Minibinder design against a Cyanophyceae HEAT repeat domain-containing protein

Target sequence: MLTPSDSKLSKQQQILSAVSEEEQLKQQRIQEVLLLIDSLFQREETTFRIIIDCLYDVGSLNLINKKFPRRNLNFIMKAIARFSKPIFRVYALYWVKKNSPKLITNWLASKVKF

Starting binder: MVESLVAFFAAFRRAFRRFARRALRQLDDDDDDDDDDDDDDDDRRIIRETTERAEQALAHFENEMEELIRRLEAM

In silico complex, binder last:
Amino acid sequence: MLTPSDSKLSKQQQILSAVSEEEQLKQQRIQEVLLLIDSLFQREETTFRIIIDCLYDVGSLNLINKKFPRRNLNFIMKAIARFSKPIFRVYALYWVKKNSPKLITNWLASKVKF
Amino acid sequence: MVESLVAFFAAFRRAFRRFARRALRQLDDDDDDDDDDDDDDDDRRIIRETTERAEQALAHFENEMEELIRRLEAM
């Protein structure tokens, strides 16, 4: 038979467990949000490819036209940029997928500071 | 907390539009090409089409993010 001392310890554990349970529920909600966002980012890979392709196309064409207005150099530089595009696309997608959980975690950490 | 994420994407979309509009304006000024040179038309077409597709993709992603946010707020 358990003693009153064990009952008191159980009551303290219940109070501590209740506070910990609230924090655990909050952590579970945060983890659930992170998983949903990660799933969204994975499902929307095509969306990010389109955005990355646009940033590359707009940036490279604008830069090349401004820096290399000569017709021959302009054509050559655009050809180089066109062949480099798949490499940039792969690298940018990898970077986004690798850093998206980090960005979300940093945002949450900043929020908690308040 | 979700509001900060929405604001981030809205700011990113605005910056993206400004960047694309600036590039299109520079193409218009660059050659004094008042007529339809095929090479410049290709560049302009690529930027316009790619930018429009990217804006549609951003709008789609923003809608998905808002739906996720609404589901989280309902919990």

All structures and effects on binding described here were computed, and none was tested at the bench.

Step 1. M1W/F16W put tryptophan at two binder positions. M1, at the N-terminal tip, had rested against target W107, L108 and K111, and F16, in helix 1, against target C54 and L55. Predicted affinity fell, and the starting binder remained the parent sequence. The variant could not be placed reliably on the target. One or both indole rings may have been too bulky for these sites.

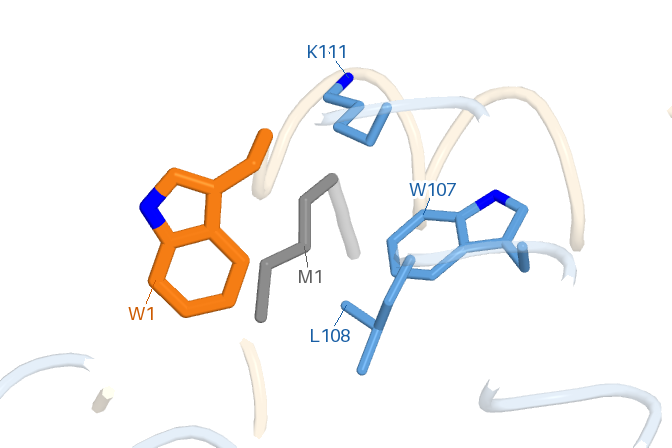
M1W by target W107, L108 and K111, with the variant laid onto the earlier pose, the old side chain gray, the new one orange and target residues blue. Dashes in these pictures mark polar contacts in a single prediction; the discussion ignores those that don't recur across predictions.

Step 2. F19Y/A23E changed helix 1, where F19 had covered target V58 and G59 and A23 had met target N62. The variant was expected to be a weaker binder and was dropped. Its position on the target was uncertain. A hydroxyl beside a nonpolar patch, or a carboxylate where only a methyl had been, could have been costly to bury.

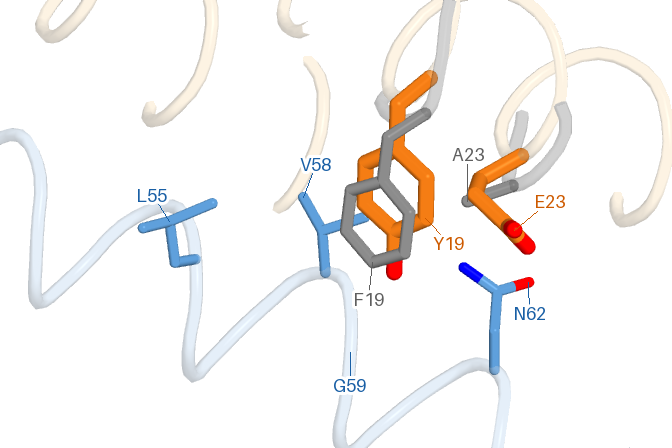
F19Y/A23E with target L55, V58, G59 and N62.

Step 3. In F9Y/T51S, the helix 1 residue F9 had made no consistent contact with the target, while T51 in helix 2 had only grazed target C54 and V58. The pair lowered predicted affinity and was not kept. No dependable model of the complex emerged, and such marginal contacts did little to explain the result.

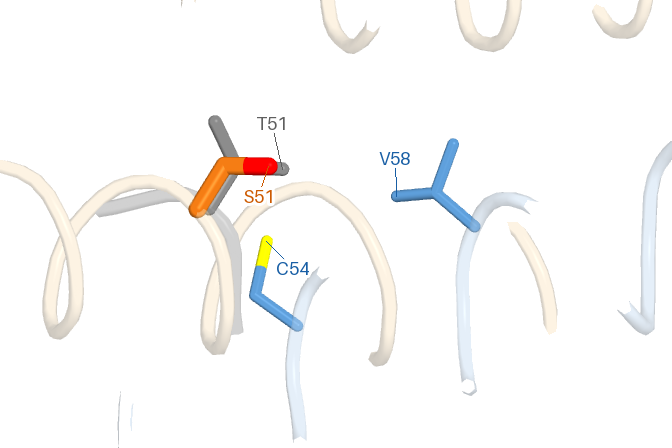
T51S beside target C54 and V58.

Step 4. D43E/L68E placed glutamate toward both ends of helix 2. D43 had touched target L61 and formed a salt bridge with target K78, and L68 had lain against target L36 and I37. Predicted affinity went down, so the parent sequence stood. The binding mode was unresolved. A charge facing aliphatic side chains was a plausible liability at 68, though the longer acid at 43 could also have fitted poorly.

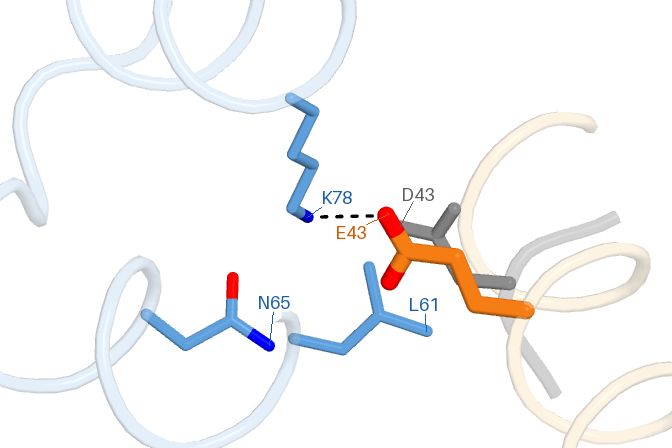
D43E near target L61, N65 and K78.

Step 5. S4A/A7E altered the beginning of helix 1, where S4 had brushed target W107 and A7 had no regular partner on the target. This design was expected to be a stronger binder and became the parent sequence. Neither new residue held a lasting target contact, and binder M1 lost touch with target K111. The contacts did not account for the gain, although alanine favors a helix more than serine does and may have steadied this end.

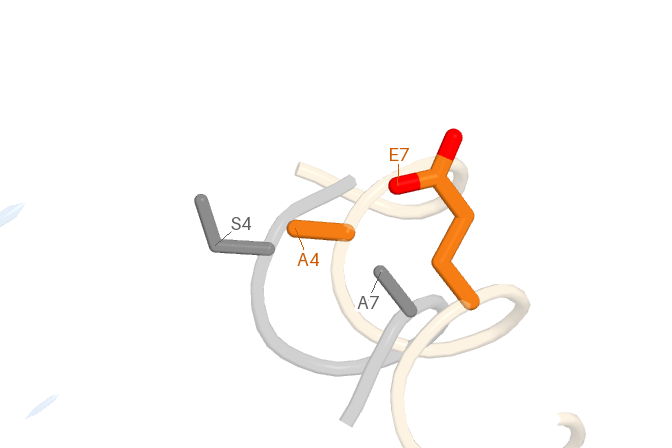
S4A/A7E, with the old binder laid onto the new pose and no target residue close enough to draw.

Step 6. D39N/I69K swapped two helix 2 residues, neither of which had consistently reached the target. Predicted affinity fell, and both swaps were discarded. The complex could not be modelled with confidence, and no direct contact offered an explanation. Both swaps made the binder more positive, which may have been unhelpful near the target's basic residues.

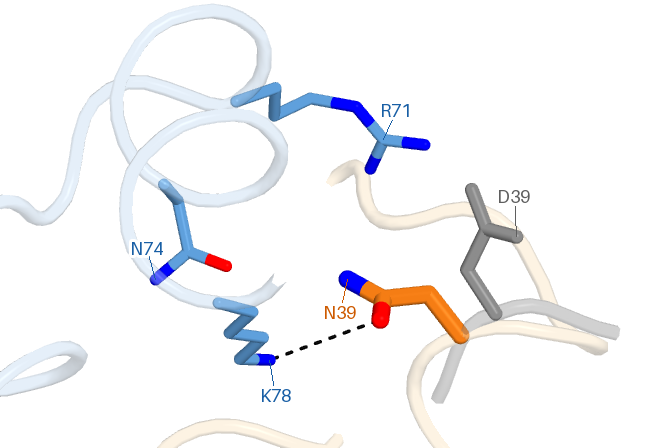
D39N with target R71, N74 and K78.

Step 7. D43F/R53V replaced two charged residues of helix 2 with hydrophobic ones. D43 had paired with target K78, and R53 had leaned on target I50. A much weaker binder was expected, and the parent sequence was retained. No trustworthy pose was found. Phenylalanine could not have kept the salt bridge, and valine is both short and a poor helix former, so either swap could have contributed.

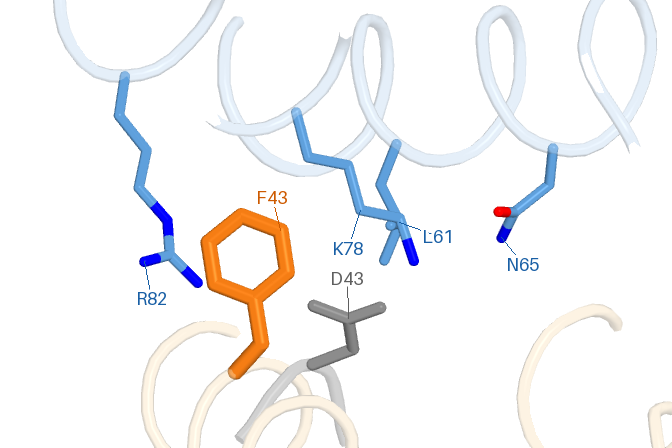
D43F among target L61, N65, K78 and R82.

Step 8. F12I/E64K made one swap in each helix. F12 had no persistent target contact, whereas E64 had formed a salt bridge with target R43 while sitting close to the like charge of target E44. Predicted affinity rose, and both swaps entered the parent sequence. I12 stayed off the target, and K64 lay against target L40. Relief of the repulsion from E44 may have outweighed the lost salt bridge, but an indirect effect of I12 could not be excluded.

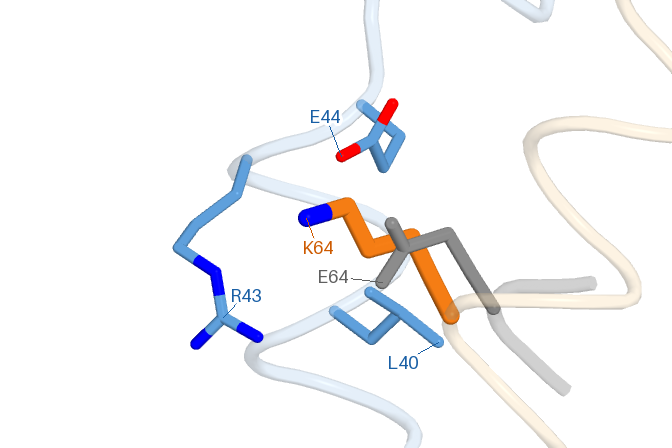
E64K next to target L40, R43 and E44.

Step 9. R22T/F61N involved R22 of helix 1, at the fringe of target N62, and F61 of helix 2, whose ring had nestled among target L40, F41, E44 and F48. Predicted affinity dropped sharply, and the variant was set aside. Its placement was unreliable. The likelier cause lay at 61, where a small polar amide could hardly replace a phenyl ring in a largely hydrophobic site.

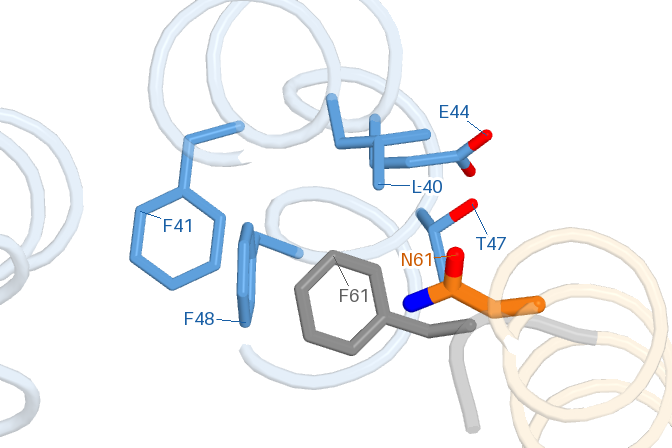
F61N with target L40, F41, E44, T47 and F48.

Step 10. D36F/L58F introduced two phenylalanines. D36, in the loop between the binder's helices, had formed a salt bridge with target R71, and L58 in helix 2 had contacted target I51. The result was expected to be a weaker binder and was not carried forward. F36 rested on R71 without the charge pairing, and F58 still met I51. Binder F9 gained target F41, while binder M65 and L68 both lost target I37. The larger ring at 58 may have nudged the end of helix 2 away.

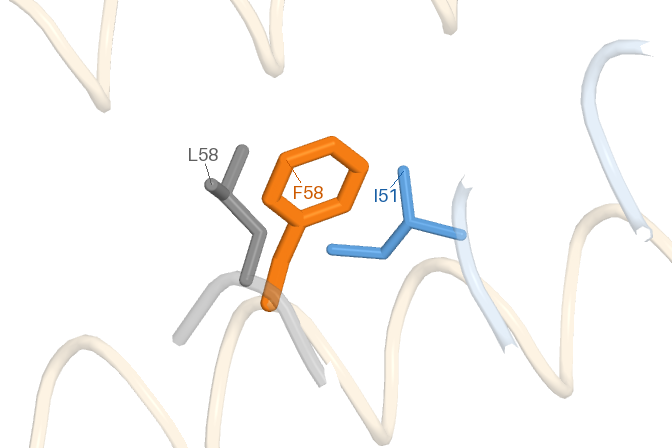
L58F against target I51.

Step 11. I46L/F61M kept both helix 2 positions hydrophobic. I46 had touched target L61, and F61 had occupied the site lined by target L40, F41, E44 and F48. Predicted affinity fell steeply, leaving the parent sequence unchanged. The variant had no well-defined pose. Flexible methionine may have been a poor substitute for a flat ring, although the altered branching at 46 could have mattered too.

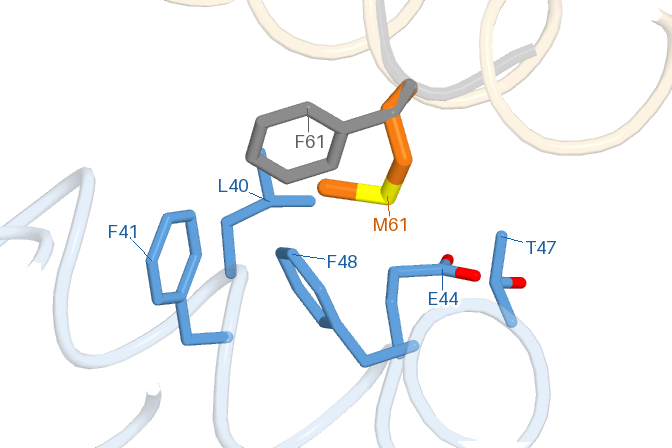
F61M with target L40, F41, E44, T47 and F48.

Step 12. L58M/F61Y changed neighboring turns of helix 2, which had faced target I51 through L58 and target L40, F41, E44 and F48 through F61. The variant was expected to be a far weaker binder and was rejected. Where it sat on the target was unclear. Tyrosine preserved the ring, but its hydroxyl may have lacked room or a partner, and the share due to M58 was unknown.

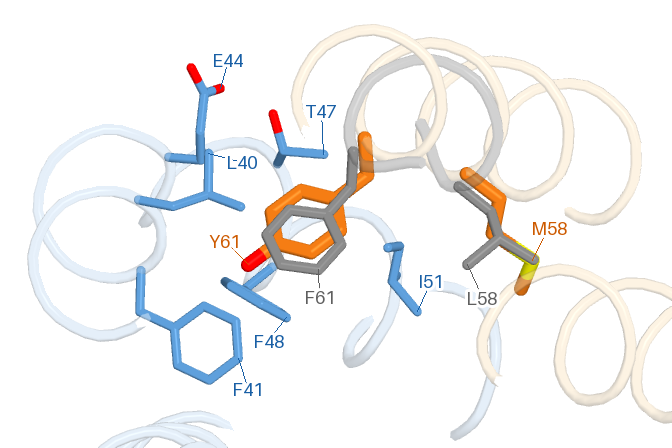
L58M/F61Y with target L40, F41, E44, F48 and I51.

Step 13. F8M/D36I combined a helix 1 swap with a loop swap. F8 had lain against target I104 and W107, and D36 had paired with target R71. Predicted affinity rose markedly, making this the new parent sequence. M8 kept both of the old ring's partners, and I36 made no lasting target contact. Binder L5 gained target L108, while binder L68 lost target I37. Pliable methionine may have let helix 1 settle more closely, or the loop may have benefited from one fewer aspartate. The R71 salt bridge was evidently dispensable here.

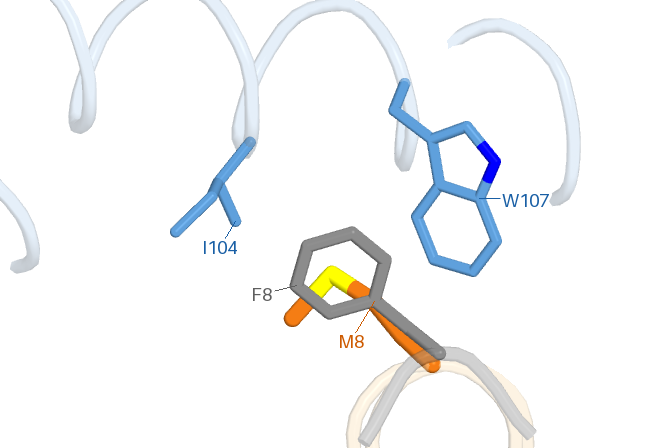
F8M beside target I104 and W107.

Step 14. T50N/F61L affected helix 2, where T50 had met target C54 and F61 had sat among target L40, F41, E44 and F48. A large fall in predicted affinity followed, and neither swap was kept. N50 touched target C54 and D57, and binder R53 also reached C54. L61 of the binder held the ring's former partners except F41. Leucine probably filled the site incompletely, and asparagine may have weakened the helix despite its added contact.

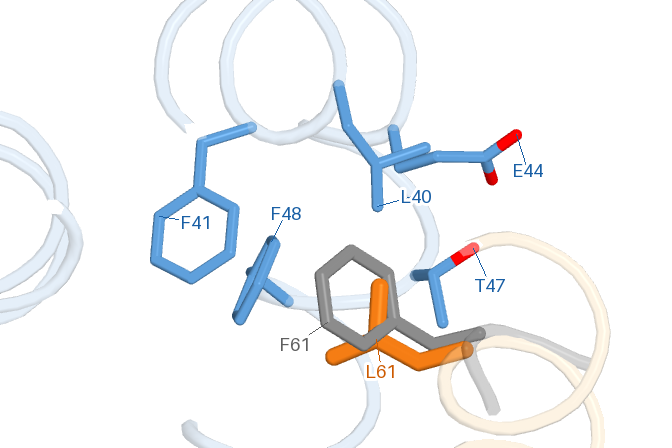
F61L with target L40, F41, E44, T47 and F48.

Step 15. D30E/D33E lengthened two acidic residues in the binder's loop, neither of which had a stable target contact. Predicted affinity was essentially unchanged, and the parent sequence stayed as it was. E30 just skimmed target N65, and E33 remained clear of the target. Keeping the same charge at positions outside the main interface probably altered little.

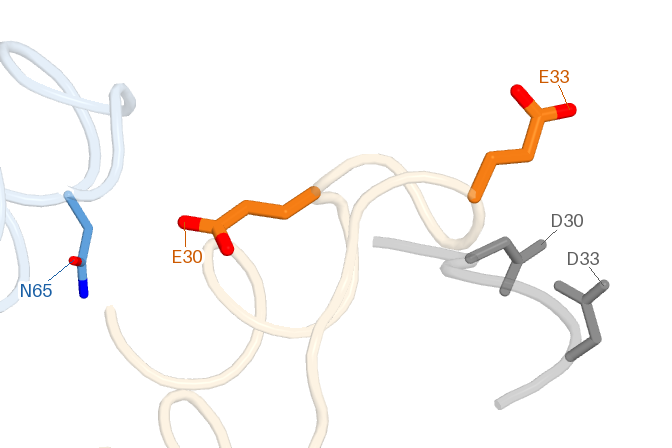
D30E/D33E near target N65, with the old binder laid onto the new pose.

Step 16. A23Q/T50N placed an amide in each helix. A23 had contacted target N62, and T50 target C54. This design was expected to be a much weaker binder and was dropped. Q23 hydrogen-bonded to N62 and reached target V58, and N50 stayed on C54. However, binder F16 lost C54, and binder F19 lost target L55 and G59. The longer side chain at 23 may have propped helix 1 away from the hydrophobic surface. T50N was also suspect, having been part of the steep decline in step 14.

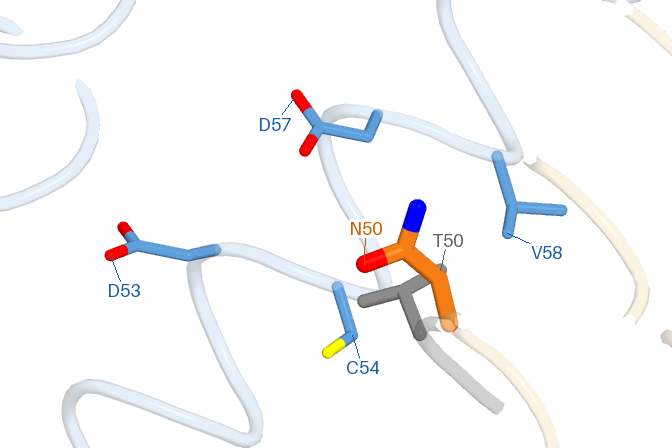
T50N with target D53, C54, D57 and V58.

Step 17. M8K/F16M changed helix 1, where M8 had engaged target I104 and W107, and F16 target C54 and L55. Predicted affinity declined, and the parent sequence was kept. K8 retained only W107, and M16 no longer held the target. Binder M1, L5 and L58 lost target F114, L108 and I51 respectively, though binder A57 gained target T47 and binder L68 regained target I37. A charge at 8 and the missing ring at 16 probably loosened helix 1, in unknown proportions.

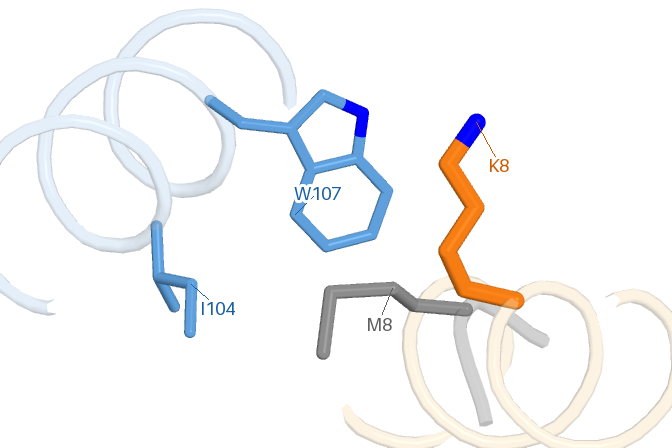
M8K beside target I104 and W107.

Step 18. M8F/Q26A restored the original residue at 8 and shortened 26, both in helix 1. M8 had touched target I104 and W107, while Q26 had hydrogen-bonded to the backbone of target N62 and rested on target K66. The variant was expected to be a far weaker binder and was not adopted. F8 reached only W107, and A26 kept K66 without the hydrogen bond. New contacts from binder R53 to target I50 and binder L68 to target I37 did not compensate. The result fitted a preference for methionine at 8, but the lost hydrogen bond could equally have explained it.

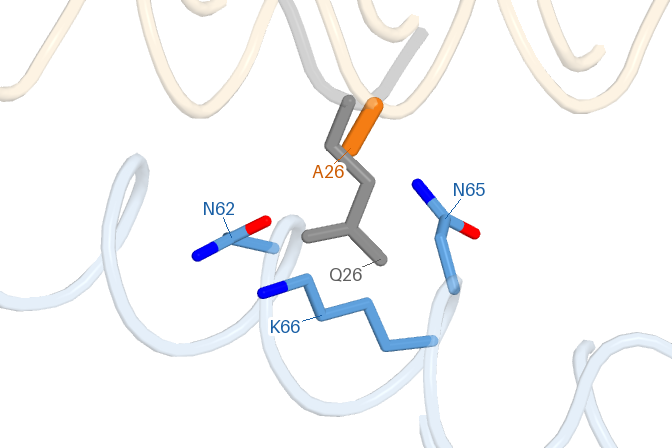
Q26A with target N62, N65 and K66.

Step 19. F61Y/M65V swapped residues one turn apart in helix 2. F61 had contacted target L40, F41, E44 and F48, and M65 had spanned target I37 and L40. Predicted affinity fell heavily, and the parent sequence stood. No convincing pose was obtained. As in step 12, the tyrosine hydroxyl may not have been accommodated, and valine probably lacked the reach of methionine.

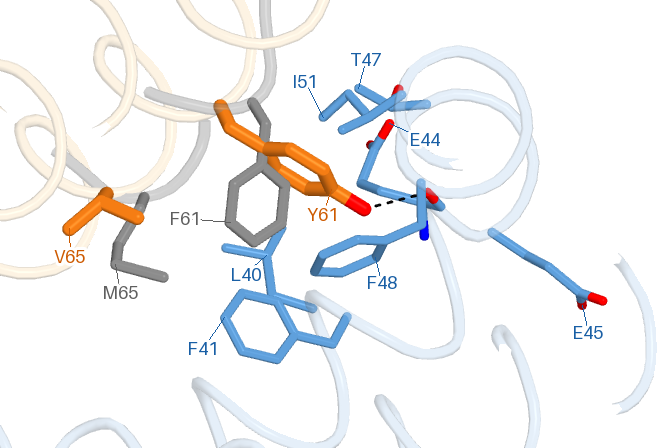
F61Y/M65V with target L40, F41, E44, F48 and I51.

The best design overall came from step 13 and carried S4A/A7E/F8M/F12I/D36I/E64K. It had a confidently modelled interface and was expected to be a much stronger binder than the starting design.

Final binder: MVEALVEMFAAIRRAFRRFARRALRQLDDDDDDDDIDDDDDDDRRIIRETTERAEQALAHFENKMEELIRRLEAM

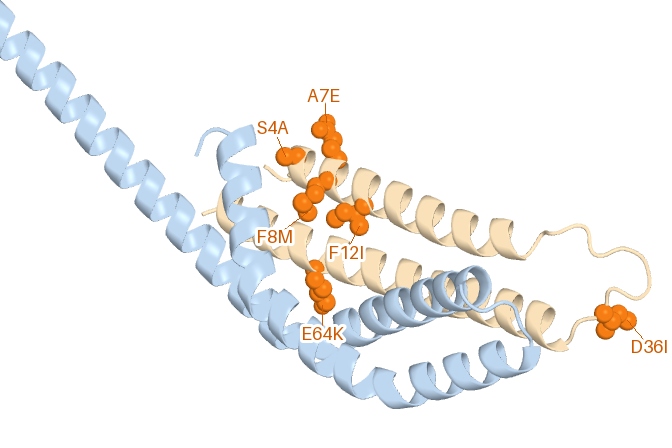
The final complex, with the target pale blue, the binder pale orange and side chains that differ from the start shown as orange spheres.

The predictions favored two helices presenting mostly hydrophobic side chains to the target's helical surface. The clearest preference was for phenylalanine at binder position 61, among target L40, F41, E44 and F48. Every variant with asparagine, methionine, leucine or tyrosine there was predicted to bind far more weakly, although each also carried a second swap. Along the same helix, nonpolar binder residues covered the target: I46 and I47 on L61 and V58, A54 and L58 on I51, M65 on I37 and L40, and L68 and L72 on L36 and V33.

On helix 1, the favored design had phenylalanines at 16 and 19 over target C54, L55, V58 and G59, and a small residue at 23. Flexible, uncharged M8 met target I104 and W107, and binder M1, A4 and L5 extended that patch from target W107 and L108 to V112 and F114. The favored polar residues were binder Q26 at the backbone of target N62, binder D43 by target N65 and K78, binder H60 hydrogen-bonded to target E44, and lysine rather than glutamate at 64.

Since all swaps came in pairs, individual preferences remained inferences. The predictions argued against charges at the binder's hydrophobic positions 8 and 68, extra bulk at 1, 16, 23 and 58, asparagine in place of T50, and replacing D43 or Q26. They did not favor a new polar contact that came at the expense of existing hydrophobic packing.